Substitutions in a minibinder against a PRD domain-containing protein

The target is a PRD domain-containing protein from Enterobacterales.

Target sequence: METRLKILYDAQVIDSAVYFGMLNVLTRLEQHWQLSIRHSQGEMLITHMANALMRASQGQVIPAIDDEILKEIETTAVFANIREINNDLLSLFTFQVPDYEVGYLLANLYGLHLAQQTAC

Starting binder sequence: SEEELKIAREVLKEAEKIVKEIKKEFDTENEPVKLVLEEYEQLMQVLRDFIEDPKNELYRVNFHIAIGNEVDDAYKSSKKILEVARNQ

Modelled complex:
Amino acid sequence: METRLKILYDAQVIDSAVYFGMLNVLTRLEQHWQLSIRHSQGEMLITHMANALMRASQGQVIPAIDDEILKEIETTAVFANIREINNDLLSLFTFQVPDYEVGYLLANLYGLHLAQQTAC
Amino acid sequence: SEEELKIAREVLKEAEKIVKEIKKEFDTENEPVKLVLEEYEQLMQVLRDFIEDPKNELYRVNFHIAIGNEVDDAYKSSKKILEVARNQ
Repeated sequence: METRLKILYDAQVIDSAVYFGMLNVLTRLEQHWQLSIRHSQGEMLITHMANALMRASQGQVIPAIDDEILKEIETTAVFANIREINNDLLSLFTFQVPDYEVGYLLANLYGLHLAQQTAC
Repeated sequence: SEEELKIAREVLKEAEKIVKEIKKEFDTENEPVKLVLEEYEQLMQVLRDFIEDPKNELYRVNFHIAIGNEVDDAYKSSKKILEVARNQ
């Protein structure tokens, strides 16, 4: 997790604001939200979020996630909690994250939730 | 859907080719190179899981995230990371 972020930072894939912010994201996920992230699903979430934040900070536009996937997630009982988690994590950064990135981030958090249900 | 399965198989094949090329050119004990290979292996596993059971909710969610931007991000980040490795 931390080593991955350091390599991305050293290679200039992410800048210092994103790098240090993502270290805070790890702390929030584990300590405040008590989520298990030290596995491949968590590593993919962290890598995705780091890249998404860099795109947002640079004003890069990407196509939104498949609308059907997002609608399915939005109809779940857990969605309110996922949205709350995402809002908390994004509050650690001073720049705005556009809706098309938020959709991917919400989907990633939903995937993290699903992975924890099957971790028995 | 059959179209999504076709996309998943094509992307998986391309990723396997890229991994083989990286292993030929770079020292797989180099930590940045290991991270690039690990990221590709994680993405390839997402694609394999979706192909095996496309109705699985987690696999479907991960597939759509992967083809949406994570494959492109992995390609772009790997070029930067491997450039650092070449200069060592």

All structures and effects described here are computational predictions, and none has been measured.

(1) E57L replaces a glutamate in binder helix 3 that hydrogen bonds to target Y110 and rests against target L114. Predicted affinity is essentially unchanged, so the starting design remains the running best. Leucine contacts target E72, Y110 and L114, suggesting that packing serves as well as the hydrogen bond.

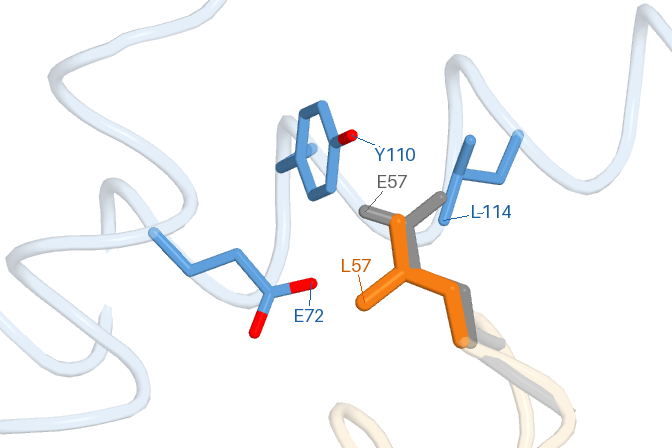
E57L with target E72, Y110 and L114, showing the old side chain in gray, the new one in orange and target residues in blue. Here and below, any dashes link polar atoms that lie close in one sampled model; only those that persist from model to model count as bonds in the text.

(2) Q42N+R60L alters binder Q42 in helix 2, which hydrogen bonds to target R4 and E43 and touches M44, and binder R60 in helix 3, which pairs with target E72 and touches I69. The candidate is predicted to bind about as tightly and is not kept. The polar links disappear, but contact with target M44 and I69 survives and may be sufficient.

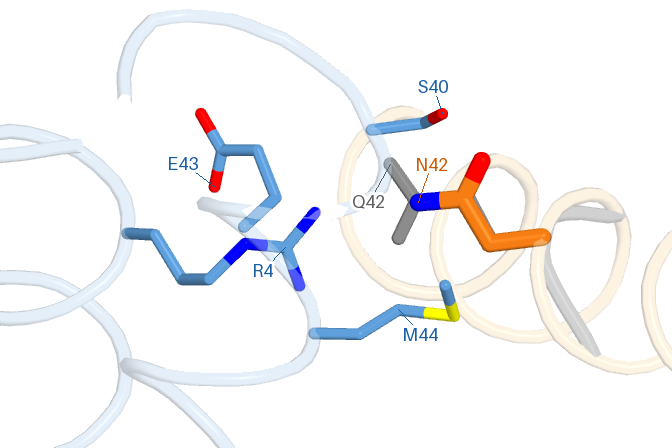
Q42N with target R4, S40, E43 and M44.

(3) E38Y replaces a helix 2 glutamate that forms a salt bridge with target R4 but lies near the like-charged target E43. Predicted affinity holds steady, and the running best stands. Tyrosine hydrogen bonds to target E43, and binder Q42 to target S40, perhaps offsetting the lost salt bridge.

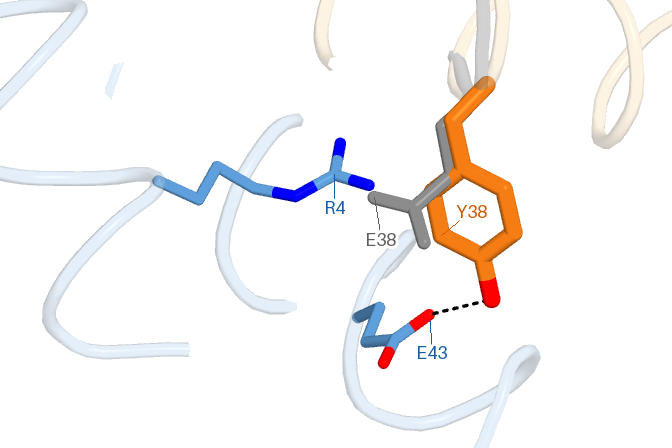
E38Y with target R4 and E43.

(4) In E31W+D73E, the original helix 2 glutamate only grazes target T3 and I7, while the helix 4 aspartate touches target N51 and pairs with target R55. Predicted affinity decreases, and the pair is dropped. Tryptophan settles against target T3 and I7, and binder E73 keeps the aspartate's partners. These contacts do not explain the decline.

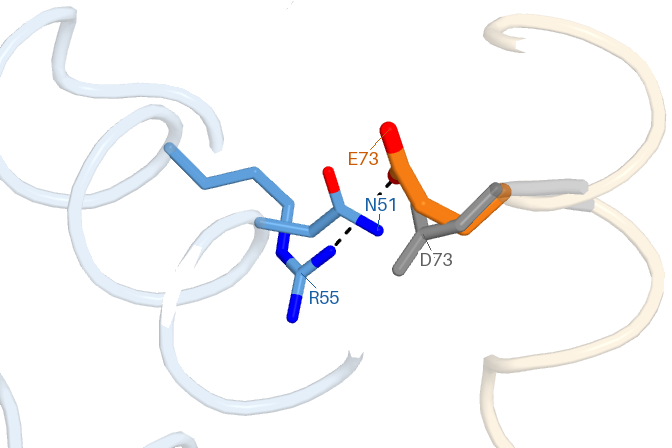
D73E with target N51 and R55.

(5) K80M+I81W changes neighbors in helix 4, where lysine lies against target V13 and isoleucine against target I7 and A11. This candidate is predicted to bind more weakly and is discarded. Methionine keeps the lysine's contact, whereas tryptophan leaves target I7 for A11 and V13. The large ring may fit poorly, although the pair does not isolate its effect.

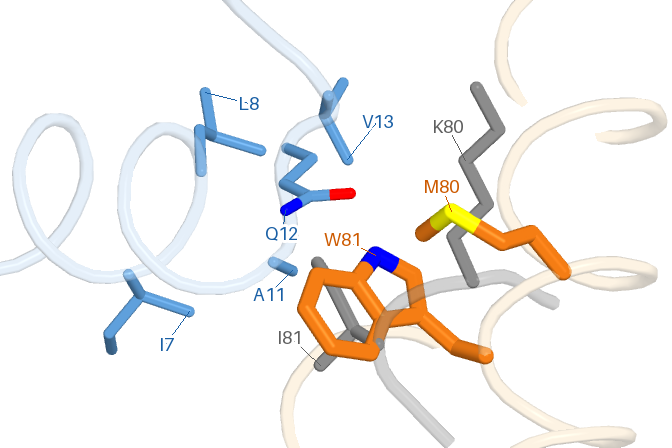
K80M+I81W with target I7, L8, A11, Q12 and V13.

(6) L35Y+E38P replaces a helix 2 leucine resting on target R4 and I7, along with the glutamate paired with that arginine. Predicted affinity decreases, so neither is retained. Tyrosine contacts target T3 and I7, and proline finds no lasting partner. Since candidate 3 tolerates losing the salt bridge, helix disruption by proline or a poor tyrosine fit at position 35 seems the likelier cause.

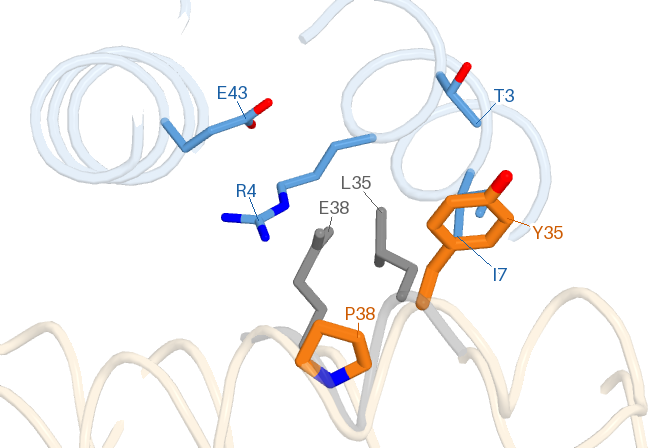
L35Y+E38P with target T3, R4, I7 and E43.

(7) Q42F+V84A changes the glutamine bonded to target R4 and E43 and a helix 4 valine touching target A11. The binder is predicted to bind more weakly, and the running best stays. Phenylalanine lies against target S40 and M44, alanine makes no stable contact, and binder E38 and V46 lose target R4 and M44, respectively. Crowding by the ring or lost valine packing could be responsible.

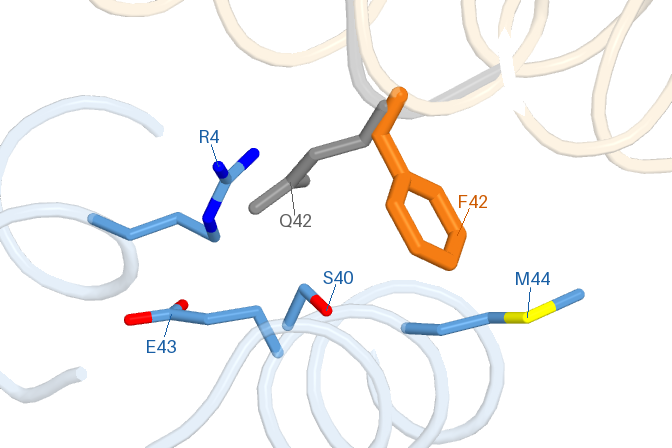
Q42F with target R4, S40, E43 and M44.

(8) E39L replaces a helix 2 glutamate in marginal contact with target R4 and T47. Predicted affinity increases, and this candidate becomes the running best. Leucine is just as peripheral, so the contacts offer no explanation. It may stabilize the helix or spare the cost of partly burying a charge.

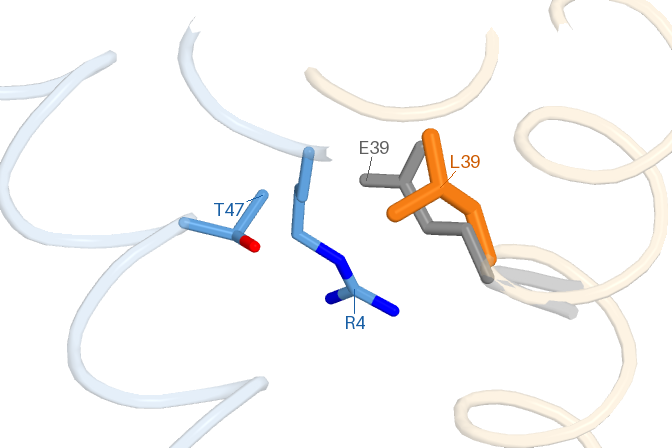
E39L with target R4 and T47.

(9) E57P, made on the E39L background, removes the glutamate contacting target Y110 and L114. There is no appreciable change in predicted affinity, and proline is not adopted. It only brushes target E72, Y110 and L114, while binder I65 gains contact with target Y104. The side chain at position 57 appears to contribute little.

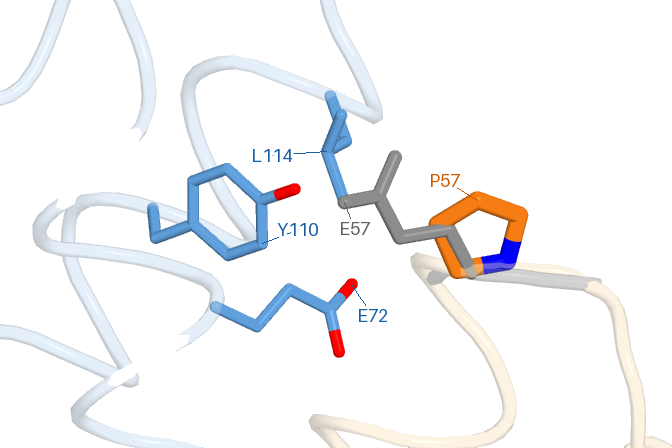
E57P with target E72, Y110 and L114.

(10) I81W alone replaces the isoleucine seated against target I7 and A11. Predicted affinity decreases sharply, and isoleucine stays. Tryptophan again contacts target A11 and V13 but not I7, and binder Q42 loses its hydrogen bond to target E43. This nonpolar patch probably suits a compact aliphatic side chain better than a broad ring.

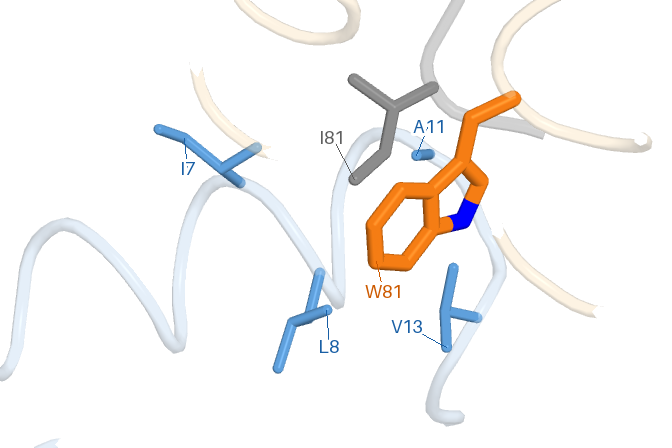
I81W with target I7, L8, A11 and V13.

(11) Q42D puts an acid in place of the amide that links target R4 and E43 and touches M44. The candidate is predicted to bind more weakly and is set aside. Aspartate forms a salt bridge with target R4 and still touches target M44. The similarly sized asparagine is tolerated in candidate 2, so negative charge near target E43 is a plausible cause.

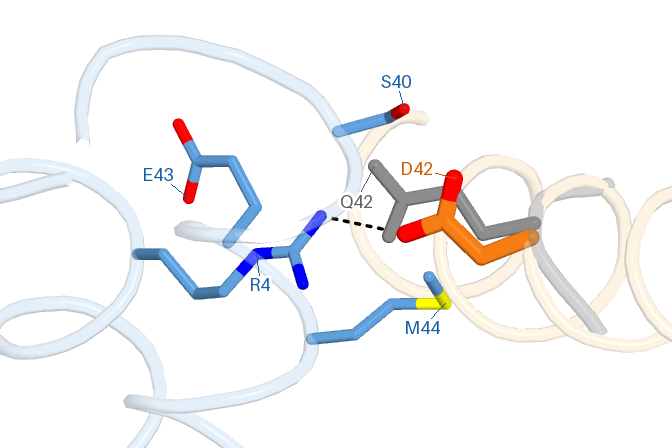
Q42D with target R4, S40, E43 and M44.

(12) P32Y+N69P replaces a helix 2 proline that scarcely reaches target I7 and a loop asparagine that hydrogen bonds to target H48 and contacts target R55, I62 and Y104. Predicted affinity increases, and both join E39L in the running best. Tyrosine lies against target I7 and D10 and hydrogen bonds to the latter, while the new proline packs against the asparagine's partners. Either the extended interface or a stiffer loop could account for the gain.

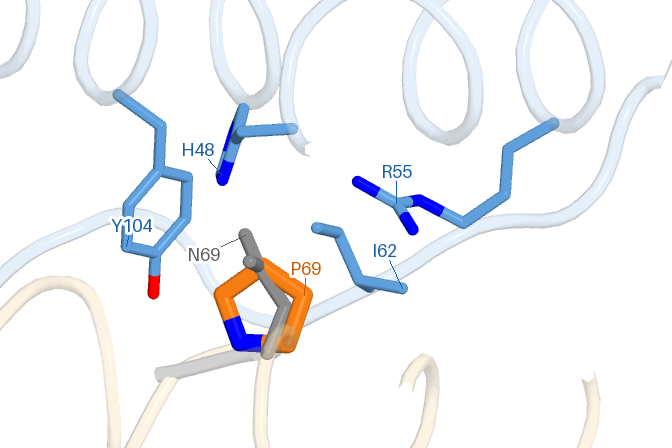
N69P with target H48, R55, I62 and Y104.

(13) E57V exchanges the glutamate beside target Y110 and L114 for a branched nonpolar residue. Predicted affinity is about the same, leaving the running best in place. Valine touches both residues without the hydrogen bond, which again appears dispensable.

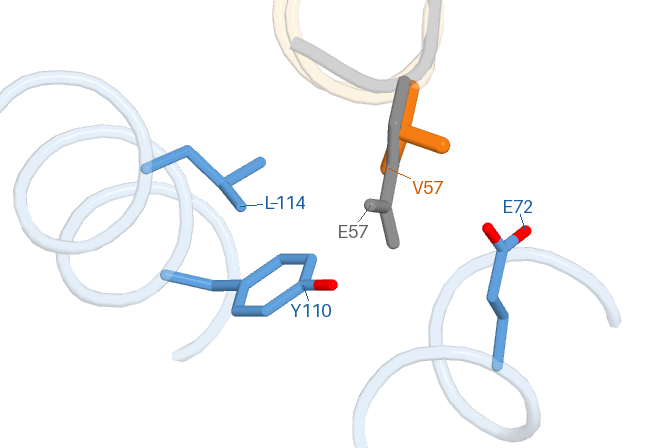
E57V with target E72, Y110 and L114.

(14) E57K+I81R introduces positive charges at the glutamate bonded to target Y110 and the isoleucine lying on target I7 and A11. The candidate is predicted to bind far more weakly and is rejected. Lysine hardly engages the target, while arginine touches target V13 and hydrogen bonds to the backbone of target A11 and Q12. Binder Y32 loses target D10 and gains target A11 and V13. Given the tolerance of position 57, arginine on the nonpolar patch is the likelier cause, though it is not tested alone.

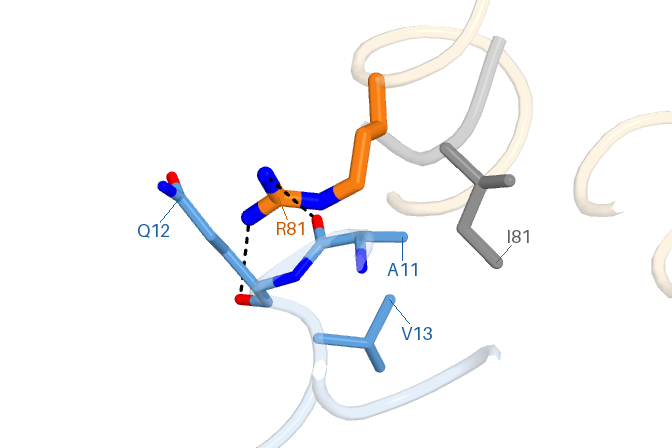
I81R with target A11, Q12 and V13, the old binder superimposed on the new pose.

(15) E57I places isoleucine where glutamate contacts target Y110 and L114. Binding is predicted to be comparable, and glutamate is retained. Isoleucine contacts target E72 and L114, and binder L58 loses target A115. This part of the interface seems to accommodate small rearrangements.

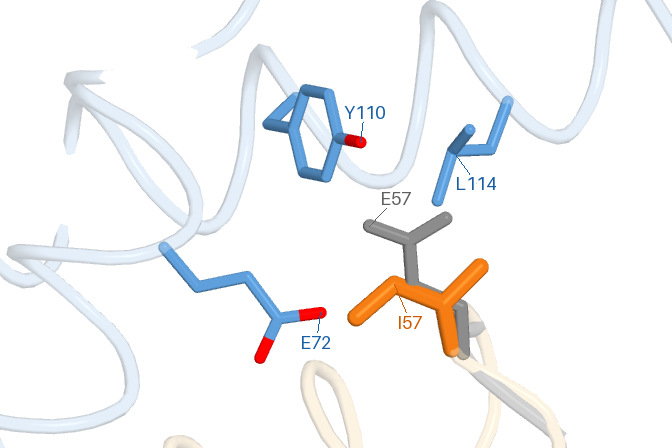
E57I with target E72, Y110 and L114.

(16) L58Y replaces a helix 3 leucine lying across target G111, L114 and A115. Predicted affinity stays level, and the substitution is not carried forward. Tyrosine preserves those contacts and hydrogen bonds to target Q41, a bond that may do little more than replace one to water.

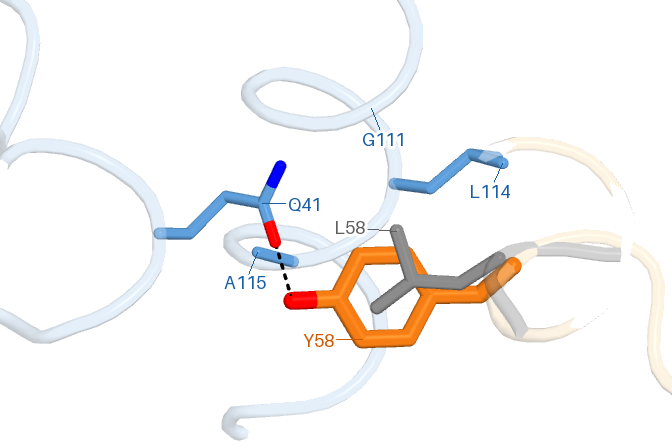
L58Y with target Q41, G111, L114 and A115.

(17) V61A+G68K alters helix 3 at a valine packed against target A107 and Y110 and a glycine that skims target Y104. A large decrease in predicted affinity follows, and both are discarded. Alanine has no persistent contact, while lysine lies along target Y104 and hydrogen bonds to the backbone of target A64. Lost nonpolar packing, added bulk at a close approach, or both may outweigh the new contacts.

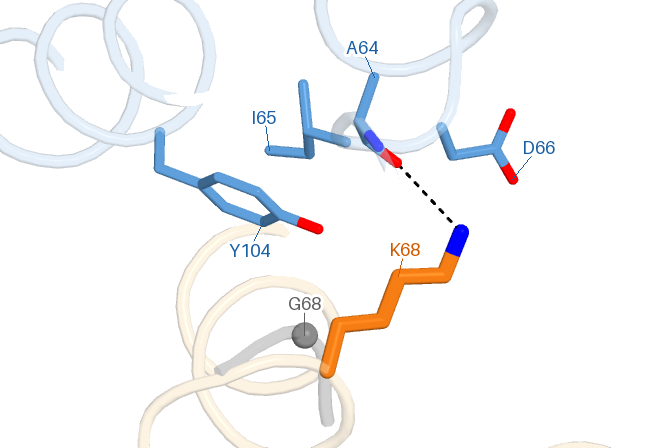
G68K with target A64, I65, D66 and Y104.

(18) P69A+E70D changes the loop proline touching target H48, R55, I62 and Y104 and the adjacent helix 4 glutamate, which hydrogen bonds to target H48. The candidate is predicted to bind more tightly and becomes the running best. Alanine contacts only target Y104, and aspartate keeps the bond to target H48. Binder H64 now touches target I65, and the backbone of binder G68 hydrogen bonds to target Y104. The smaller residues may let this segment sit closer, but their contributions cannot be separated.

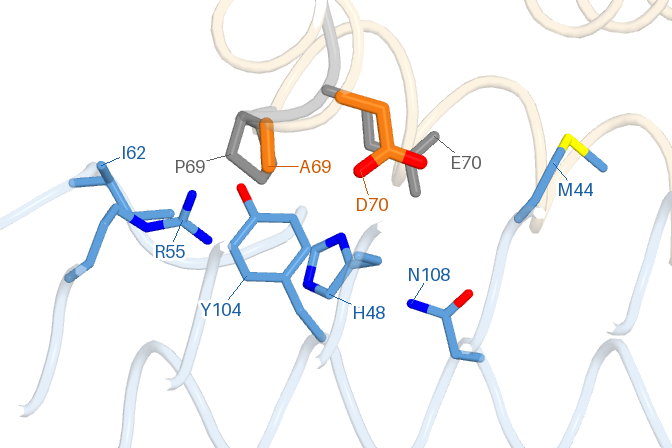
P69A+E70D with target M44, H48, R55, I62, Y104 and N108.

Candidate 18 is the best overall. It carries P32Y+E39L+N69A+E70D and is predicted to bind far more tightly than the starting design.

Final binder sequence: SEEELKIAREVLKEAEKIVKEIKKEFDTENEYVKLVLELYEQLMQVLRDFIEDPKNELYRVNFHIAIGADVDDAYKSSKKILEVARNQ

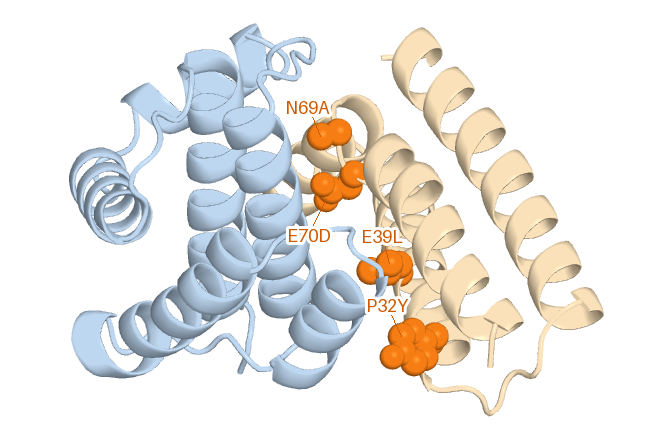
The final complex, with the target in pale blue, the binder in pale orange and side chains that differ from the start as orange spheres.

The predictions favor compact nonpolar side chains against the target's nonpolar patches. The clearest case is binder I81 on target I7 and A11. Binder V61 on target A107 and Y110, L35 on target I7, and V84 on target A11 also appear worth keeping, although that evidence comes from paired substitutions. Binder V46 and I65 supply further packing but are untested.

Around this core, the predictions favor a neutral amide at binder position 42 and leucine over glutamate at 39. With support only from paired changes, they also favor tyrosine at 32 reaching target D10, glycine at 68 and alanine at 69 beside target Y104, and aspartates at 70 and 73 facing target H48 and R55, respectively. Binder position 57 accepts varied side chains, and 38 and 58 accept tyrosine, without predicted gain. The predictions argue against tryptophan at 81 and aspartate at 42 and, less certainly, against arginine at 81, phenylalanine at 42, proline at 38, alanine at 61 and lysine at 68.